A phenylalanine sits in a loop rich in glycine and proline, next to a group of helices. That is our site, on a DUF732 domain-containing protein from Mycobacteriaceae, and our binder is a nanobody. Nothing here is measured in a lab: the structures and the outcomes are all computed.

Here is the target: MNWILRTAALAGVASMALLCGPPAHADDASYIAALDANGVFRSGPPNARLSAGHRFCNQLRSGATVDQVVDAYARRPSFGGPSMVDDLTVNLRPVIDIAQHELCPDTLT

And here is the starting nanobody: QLQLVESGGGLVQAGGSMRLSCAASRNYDIAWMGWHRQAPGKQRELVAKIGRRSTYYADSVKGRFTISRDNTKNTVYLQMNSLKVEDTAVYYCAARVIFEEPFYWGQGTQVTVSS

In silico complex, binder last:
């Protein structure tokens, strides 16, 4: 009985493994810093770029290819009329590459 | 924060022409720009929008209105020809910055077409 409780405490040590990883907050900051360093976009506040990066990562983790992620973003609804599958003012691929390296390295390969 | 500044509205006789301009106050990466209009007692409706390589026009203005964009100035123009009294409205410029969710809106410019 005490050994089972000590085993449960060792399961609590497995919870300590979660504390060894970097905070998601730090990964977010490194992603934004990498975008700024590359000068790829003159977008507004960092929150918009960060939200986009996480959405790209979620799609890639769900099995989408980079090309599919670009297409899905380009087809997002706009106000009124049909969605425009237009090229963006800038190439999305550098942003997705930075997101993969800083936010979701598990999607590389 | 991005501001959109419209110019070029006013009074014109039916059959006439008018050109609207809209300039963005900052050099942001803008995915697309466009024009909406709101006539008295009606909902705001899309008139035209332009991306880098494509355009869209509402059926009511096709062949009469032309949208164009100067990407070096983040400025959009609406050339309105063969104007009808039904084109009378407040015209609003709109823009979407890359990765931003909210759209930016201008304050609007009145276009009045007299018979």
């Amino acid at each position: 009985m005490n050994w089972i409780l000590r085993t449960a405490a060792l399961a609590g040590v497995a919870s300590m493994a979660l504390l060894c990883g970097p905070p998601a907050h730090a990964d977010d900051a490194s992603y934004i810093a990498a975008l700024d360093a590359n000068g790829v976009f003159r977008s507004g506040p960092p929150n918009a770029r960060l939200s986009a990066g996480h959405r790209f990562c979620n799609q890639l983790r769900s099995g989408a290819t980079v090309d599919q992620v670009v297409d899905a973003y380009a087809r997002r609804p706009s106000f009124g009329g049909p969605s425009m599958v237009d090229d963006l003012t800038v190439n999305l691929r550098p942003v997705i590459d930075i997101a993969q390296h800083e936010l979701c390295p598990d999607t590389l390969t | 924060q991005l501001q959109l500044v419209e110019s070029g509205g006013g009074l014109v006789q039916a059959g006439g022409s008018m050109r609207l301009s809209c300039a963005a106050s900052r050099n942001y990466d803008i995915a697309w720009m466009g024009w909406h209009r709101q006539a008295p007692g009606k909902q705001r409706e899309l008139v035209a929008k332009i991306g880098r390589r494509s355009t869209y026009y509402a059926d009511s203005v096709k062949g009469r209105f032309t949208i164009s964009r100067d990407n070096t100035k983040n400025t959009v123009y609406l050339q309105m020809n063969s104007l009808k009294v039904e084109d009378t409205a407040v015209y609003y410029c709109a823009a979407r910055v890359i990765f931003e969710e909210p759209f930016y809106w201008g304050q609007g410019t009145q276009v009045t077409v007299s018979s």

Numbering runs sequentially along each chain, without an antibody scheme. That phenylalanine is target F79, and binder H36, F103 and W105 lie against it. Binder K49 hydrogen-bonds to the same loop, while binder F99 rests among the helices. We compare each variant with the current lead, initially this design.

## Trial 1: I50

I50->M, in CDR2, is likely a wash. The isoleucine only grazes target M84, and the methionine variant cannot be placed reliably, so the contacts tell us little. We keep I50.

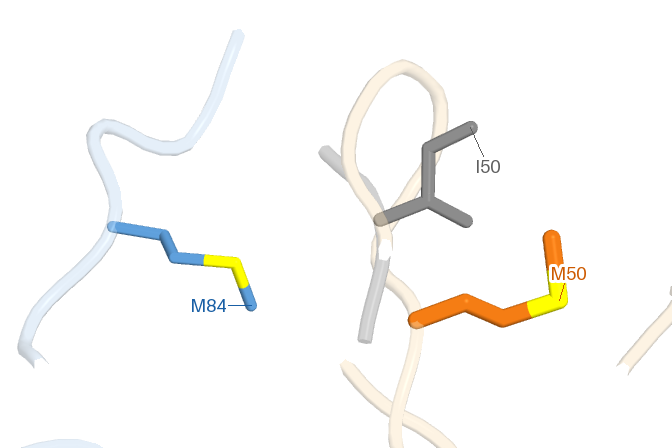
I50->M near target M84, with the old side chain gray, the new one orange and the target blue. Here and below, any dashes link polar atoms that lie close in one sampled model; the text goes by what most predictions agree on, which may be fewer bonds.

## Trial 2: F103

If F103->D is introduced into CDR3, binding is predicted to improve. The phenylalanine lies against target S78 and F79. The aspartate keeps only F79, which binder K49 now also touches, and binder E101 loses its salt bridge to target R55. These shifts don't readily explain the gain, but this becomes the current lead.

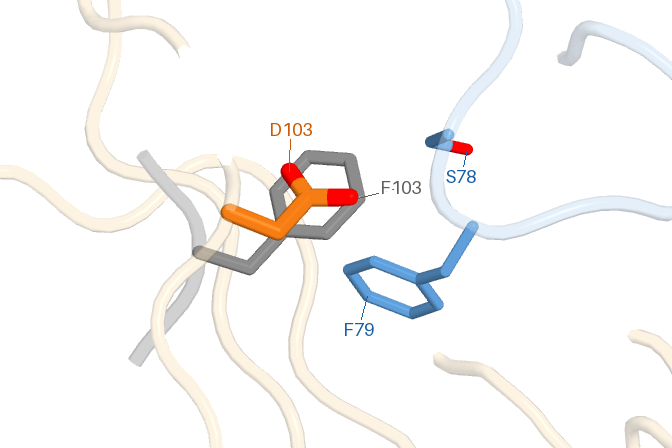
F103->D beside target S78 and F79.

## Trial 3: N27 and R96

All told, the N27->P/R96->K variant is predicted to bind more weakly. In CDR1, N27 hydrogen-bonds to target R42; in CDR3, R96 bonds to the backbone of target P77. Proline lacks asparagine's amide and lysine has less reach than arginine, so either bond could suffer, though the new pose is uncertain.

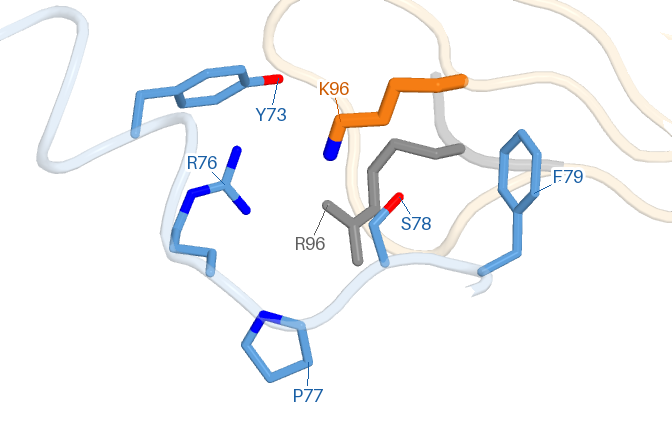
R96->K with target Y73 and R76 through F79.

## Trial 4: S54 and F99

S54->Y/F99->D is likely a major setback. S54, in CDR2, merely brushes target M84, but F99, in CDR3, nestles among target F41, A52, F56, Y73 and V95. Putting a charge in that hydrophobic patch is a plausible cause, although we have paired edits and no dependable pose.

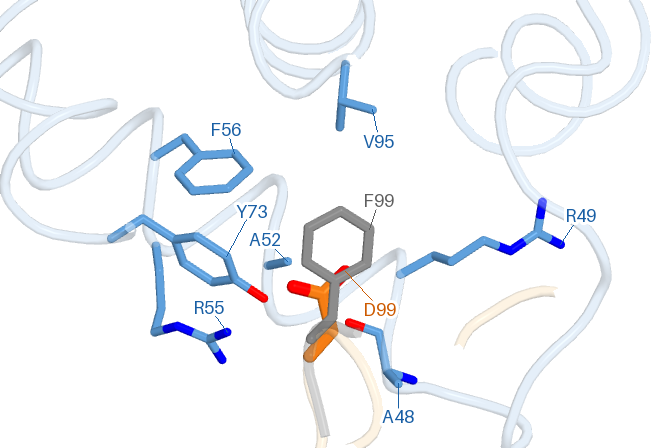
F99->D laid onto the earlier pose, among target residues including A52, F56, Y73 and V95.

## Trial 5: M33, S54, Y56 and E100

If M33->I/S54->R/Y56->E/E100->M is introduced, binding is expected to weaken sharply. Binder M33 and S54 hardly engage, whereas Y56 lies on target P82 and M84, and E100 on target P45. Glutamate may be a poor substitute for tyrosine on that nonpolar surface, but the variant's placement is unclear and the edits can't be separated.

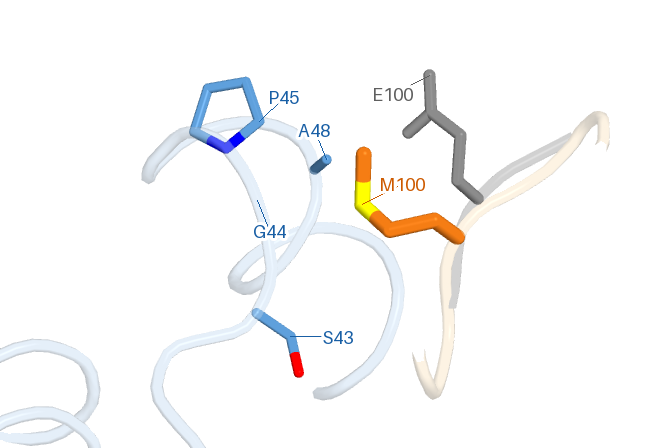
E100->M near target S43, G44, P45 and A48.

## Trial 6: R96

All told, the R96->D variant is predicted to bind far more weakly. This CDR3 arginine sits near target R76, so reversing its charge looks attractive. Yet it also bonds to the backbone of target P77 and leans on S78. A short aspartate may forfeit those contacts in this background; we have no trustworthy pose to check.

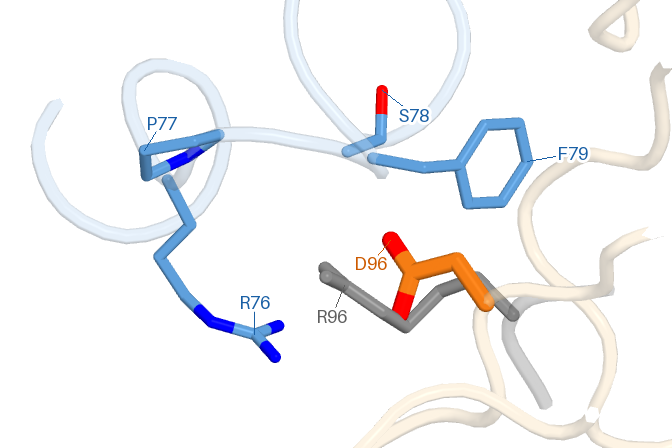
R96->D laid onto the earlier pose, beside target R76 through F79.

## Trial 7: Y28, A31, W32 and R96

Y28->R/A31->R/W32->I/R96->D is likely an improvement. Binder D96 now forms a salt bridge with target R76 and a hydrogen bond to S78. In CDR1, R31 reaches target Y73 and L88, where alanine only skimmed D87. I32 keeps tryptophan's contacts with target S78, F79 and M84, while R28 loses tyrosine's with G44 and P45.

So the aspartate that hurts alone is part of a gain here, perhaps because the altered CDR1 lets it seat differently. All four edits enter the current lead.

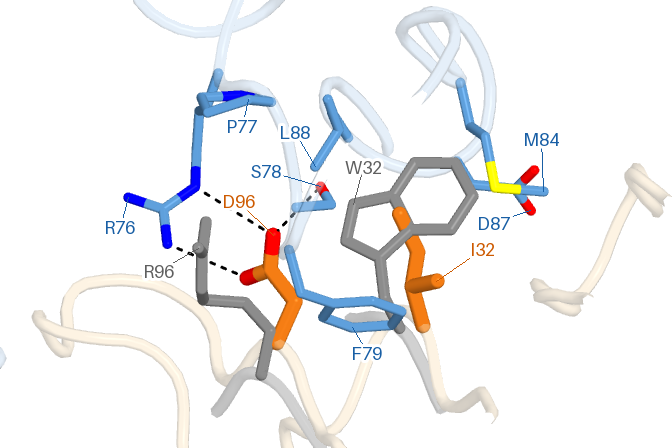
W32->I/R96->D with target R76 through F79, M84, D87 and L88.

## Trial 8: K49 and S54

If K49->N/S54->I is introduced into CDR2, predicted binding falls steeply. K49 donates hydrogen bonds to the backbone of target S78, G80 and P82, and S54 now bonds to target D87. The new arrangement is unresolved, but asparagine is short and neutral and isoleucine has no hydroxyl, so both sets of bonds are probably disturbed.

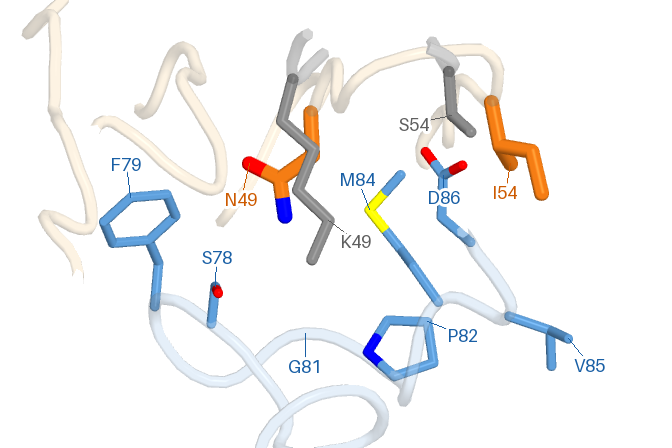
K49->N/S54->I near target residues including S78, F79, P82 and M84.

## Trial 9: R31

All told, the R31->K variant is computed to bind much more weakly. The CDR1 arginine lies against target Y73 and L88, and the lysine variant finds no convincing pose. Since the charge is unchanged, arginine's reach or its flat guanidinium group seems to matter.

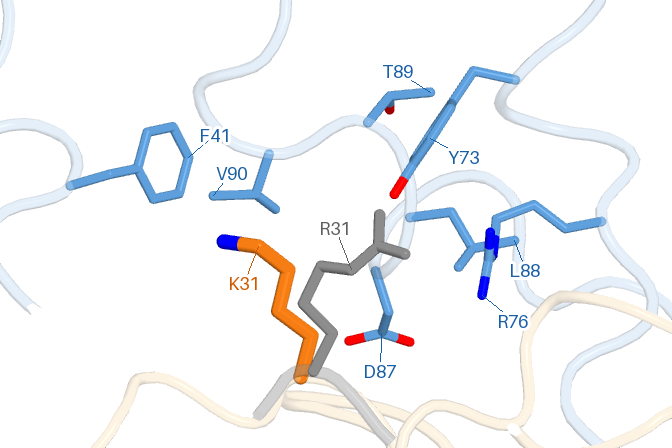
R31->K laid onto the earlier pose, near target residues including Y73, R76 and L88.

## Trial 10: R28 and I50

R28->Y/I50->V is likely a large improvement. The CDR1 arginine touches target S43; the restored tyrosine covers G44 and P45, a natural surface for a ring. V50, like isoleucine, scarcely meets target M84. Meanwhile binder R31 gains hydrogen bonds to the backbone of target D87 and V90. We can't divide the credit, and both edits join the current lead.

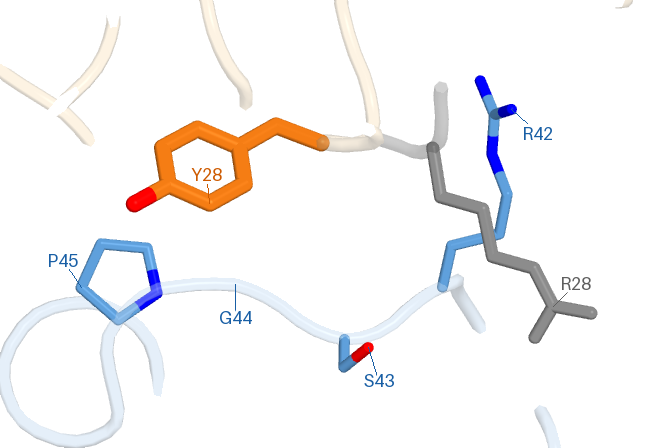
R28->Y beside target R42 through P45.

## Trial 11: I30, R31, I32 and I98

If I30->F/R31->Y/I32->E/I98->F is introduced, binding is predicted to weaken greatly. Binder I30 and I98 make little contact, but R31 bonds to the backbone of target D87, L88 and V90, and I32 rests on target F79 and M84. Without a reliable pose, we can only suspect lost hydrogen bonds and a charge pressed against nonpolar side chains.

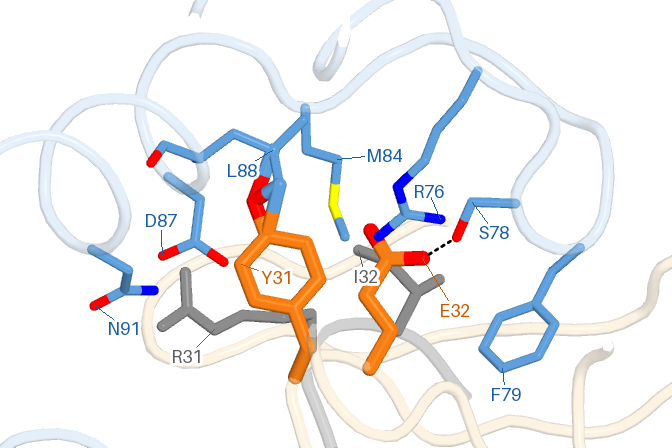
R31->Y/I32->E near target residues including F79, M84, D87 and L88.

## Trial 12: R31 and S54

All told, the R31->T/S54->D variant is expected to bind far more weakly. Threonine gives up arginine's backbone bonds and just brushes target L88. Aspartate loses serine's side-chain bond to target D87 and brings negative charge close to D86 and D87. Either change could be costly.

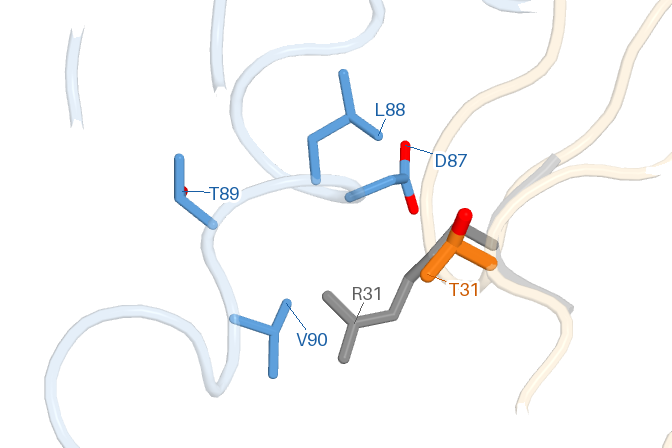
R31->T beside target D87 through V90.

## Trial 13: K49, Y56, D96 and E100

K49->D/Y56->R/D96->E/E100->D is likely a severe setback. D49 loses lysine's bonds to the target loop, as we'd expect of a carboxylate facing backbone carbonyls. D100 loses a backbone bond to target R76, and binder R31 lets go of target D87, L88 and V90. R56 bonds to target P82 and E96 keeps the salt bridge to R76, apparently without making up the difference.

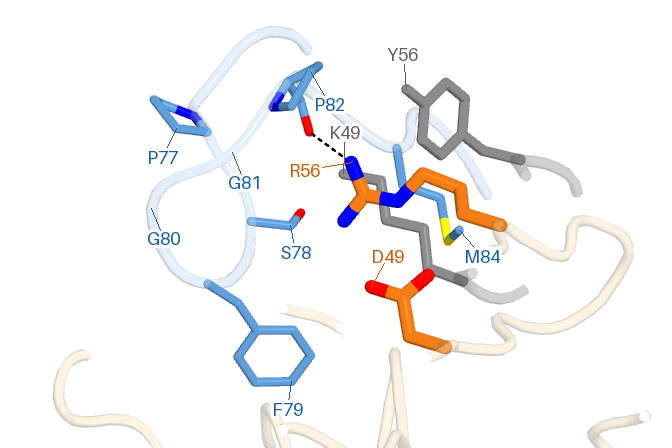
K49->D/Y56->R with target P77 through P82 and M84.

## Trial 14: N27

If N27->W is introduced into CDR1, modelled binding drops sharply. Asparagine hydrogen-bonds to target R42, and the tryptophan variant can't be positioned with confidence. The earlier variant carrying proline here also fares worse, which suggests that a small polar side chain suits this spot.

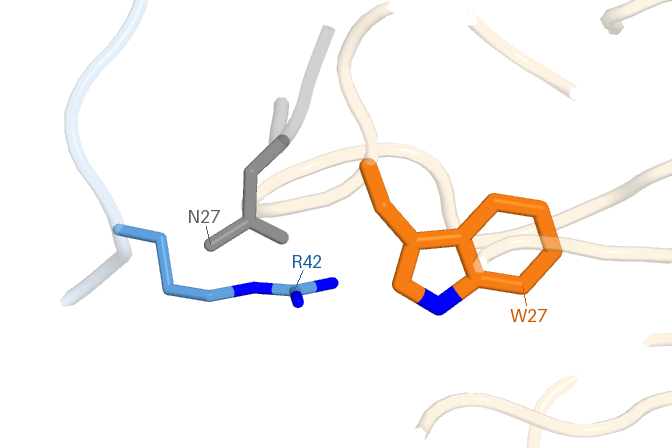
N27->W laid onto the earlier pose, beside target R42.

## Trial 15: I30 and R31

All told, the I30->F/R31->P variant is predicted to bind much more weakly. In CDR1, F30 adds only a glancing touch on target S43, while proline replaces arginine's backbone bonds with no lasting contact. Binder I32 also slips off target S78 and D87, so the loop may be distorted.

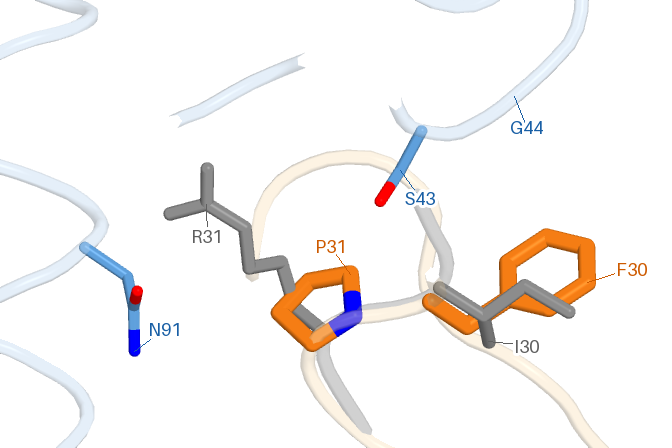
I30->F/R31->P near target S43, G44 and N91, with the old binder laid onto the new pose.

## Trial 16: R53 and P102

R53->T/P102->D is likely an improvement. In CDR2, arginine bonds to target D87 only through its backbone; threonine keeps that bond and adds one from its hydroxyl. CDR3 position 102 makes no steady contact either way, although its neighbor E101 now leans on target R55. The added bond may help, but the edits aren't tested apart. Both enter the current lead.

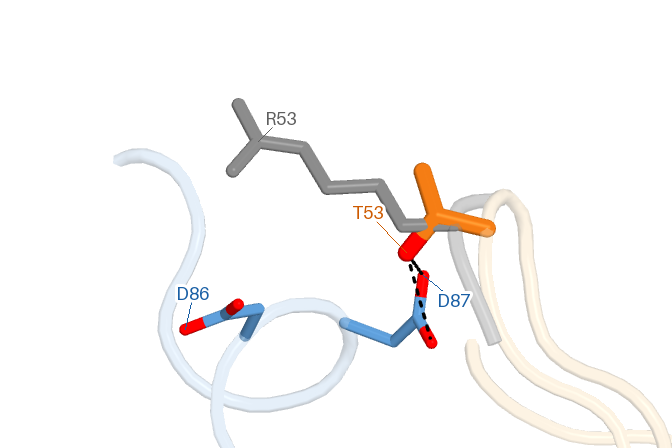
R53->T beside target D86 and D87.

## Trial 17: F99 and D103

If F99->M/D103->V is introduced into CDR3, binding is predicted to weaken greatly. Methionine still meets target R49, A52 and V95, though perhaps less snugly than the ring. Valine stays on target F79 but loses aspartate's hydrogen bond to its backbone, and binder R31 loses its bonds to target D87 and L88. Neither edit is kept.

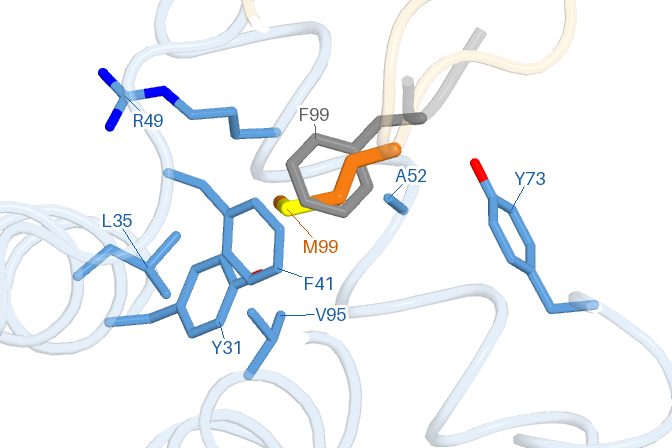
F99->M among target residues including F41, R49, A52, Y73 and V95.

## The overall best design

The best design is the one from trial 16: QLQLVESGGGLVQAGGSMRLSCAASRNYDIRIMGWHRQAPGKQRELVAKVGRTSTYYADSVKGRFTISRDNTKNTVYLQMNSLKVEDTAVYYCAADVIFEEDDYWGQGTQVTVSS

It differs from the start by A31->R/W32->I/I50->V/R53->T/R96->D/P102->D/F103->D. Its interface is modelled with confidence, and it is predicted to bind far better.

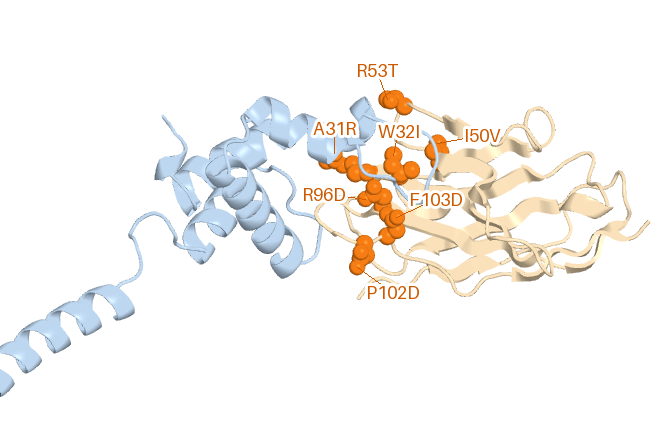
The final complex, with the target pale blue, the binder pale orange and side chains that differ from the start as orange spheres.

So what does this target want? Around its F79 loop, the predictions favor a long, positive hydrogen-bond donor at binder 49, nonpolar packing from binder I32, L46, Y56 and W105, and aspartate at binder 103. Aspartate at binder 96 pairs with target R76, but is favored only alongside the CDR1 edits.

Along target D87 to V90, they favor arginine at binder 31 to reach the backbone, and small hydroxyl side chains at binder 53 and 54 to meet D87. They also favor binder F99 in the helical patch, Y28 over target G44 and P45, and asparagine at binder 27.

The predictions argue against replacing binder R31, even with lysine, and against tryptophan at binder 27. Less directly, since the evidence comes from combined edits, they argue against acidic side chains at binder 32, 49, 54, 56 and 99, where the target offers nonpolar surfaces, backbone carbonyls or negative charges of its own.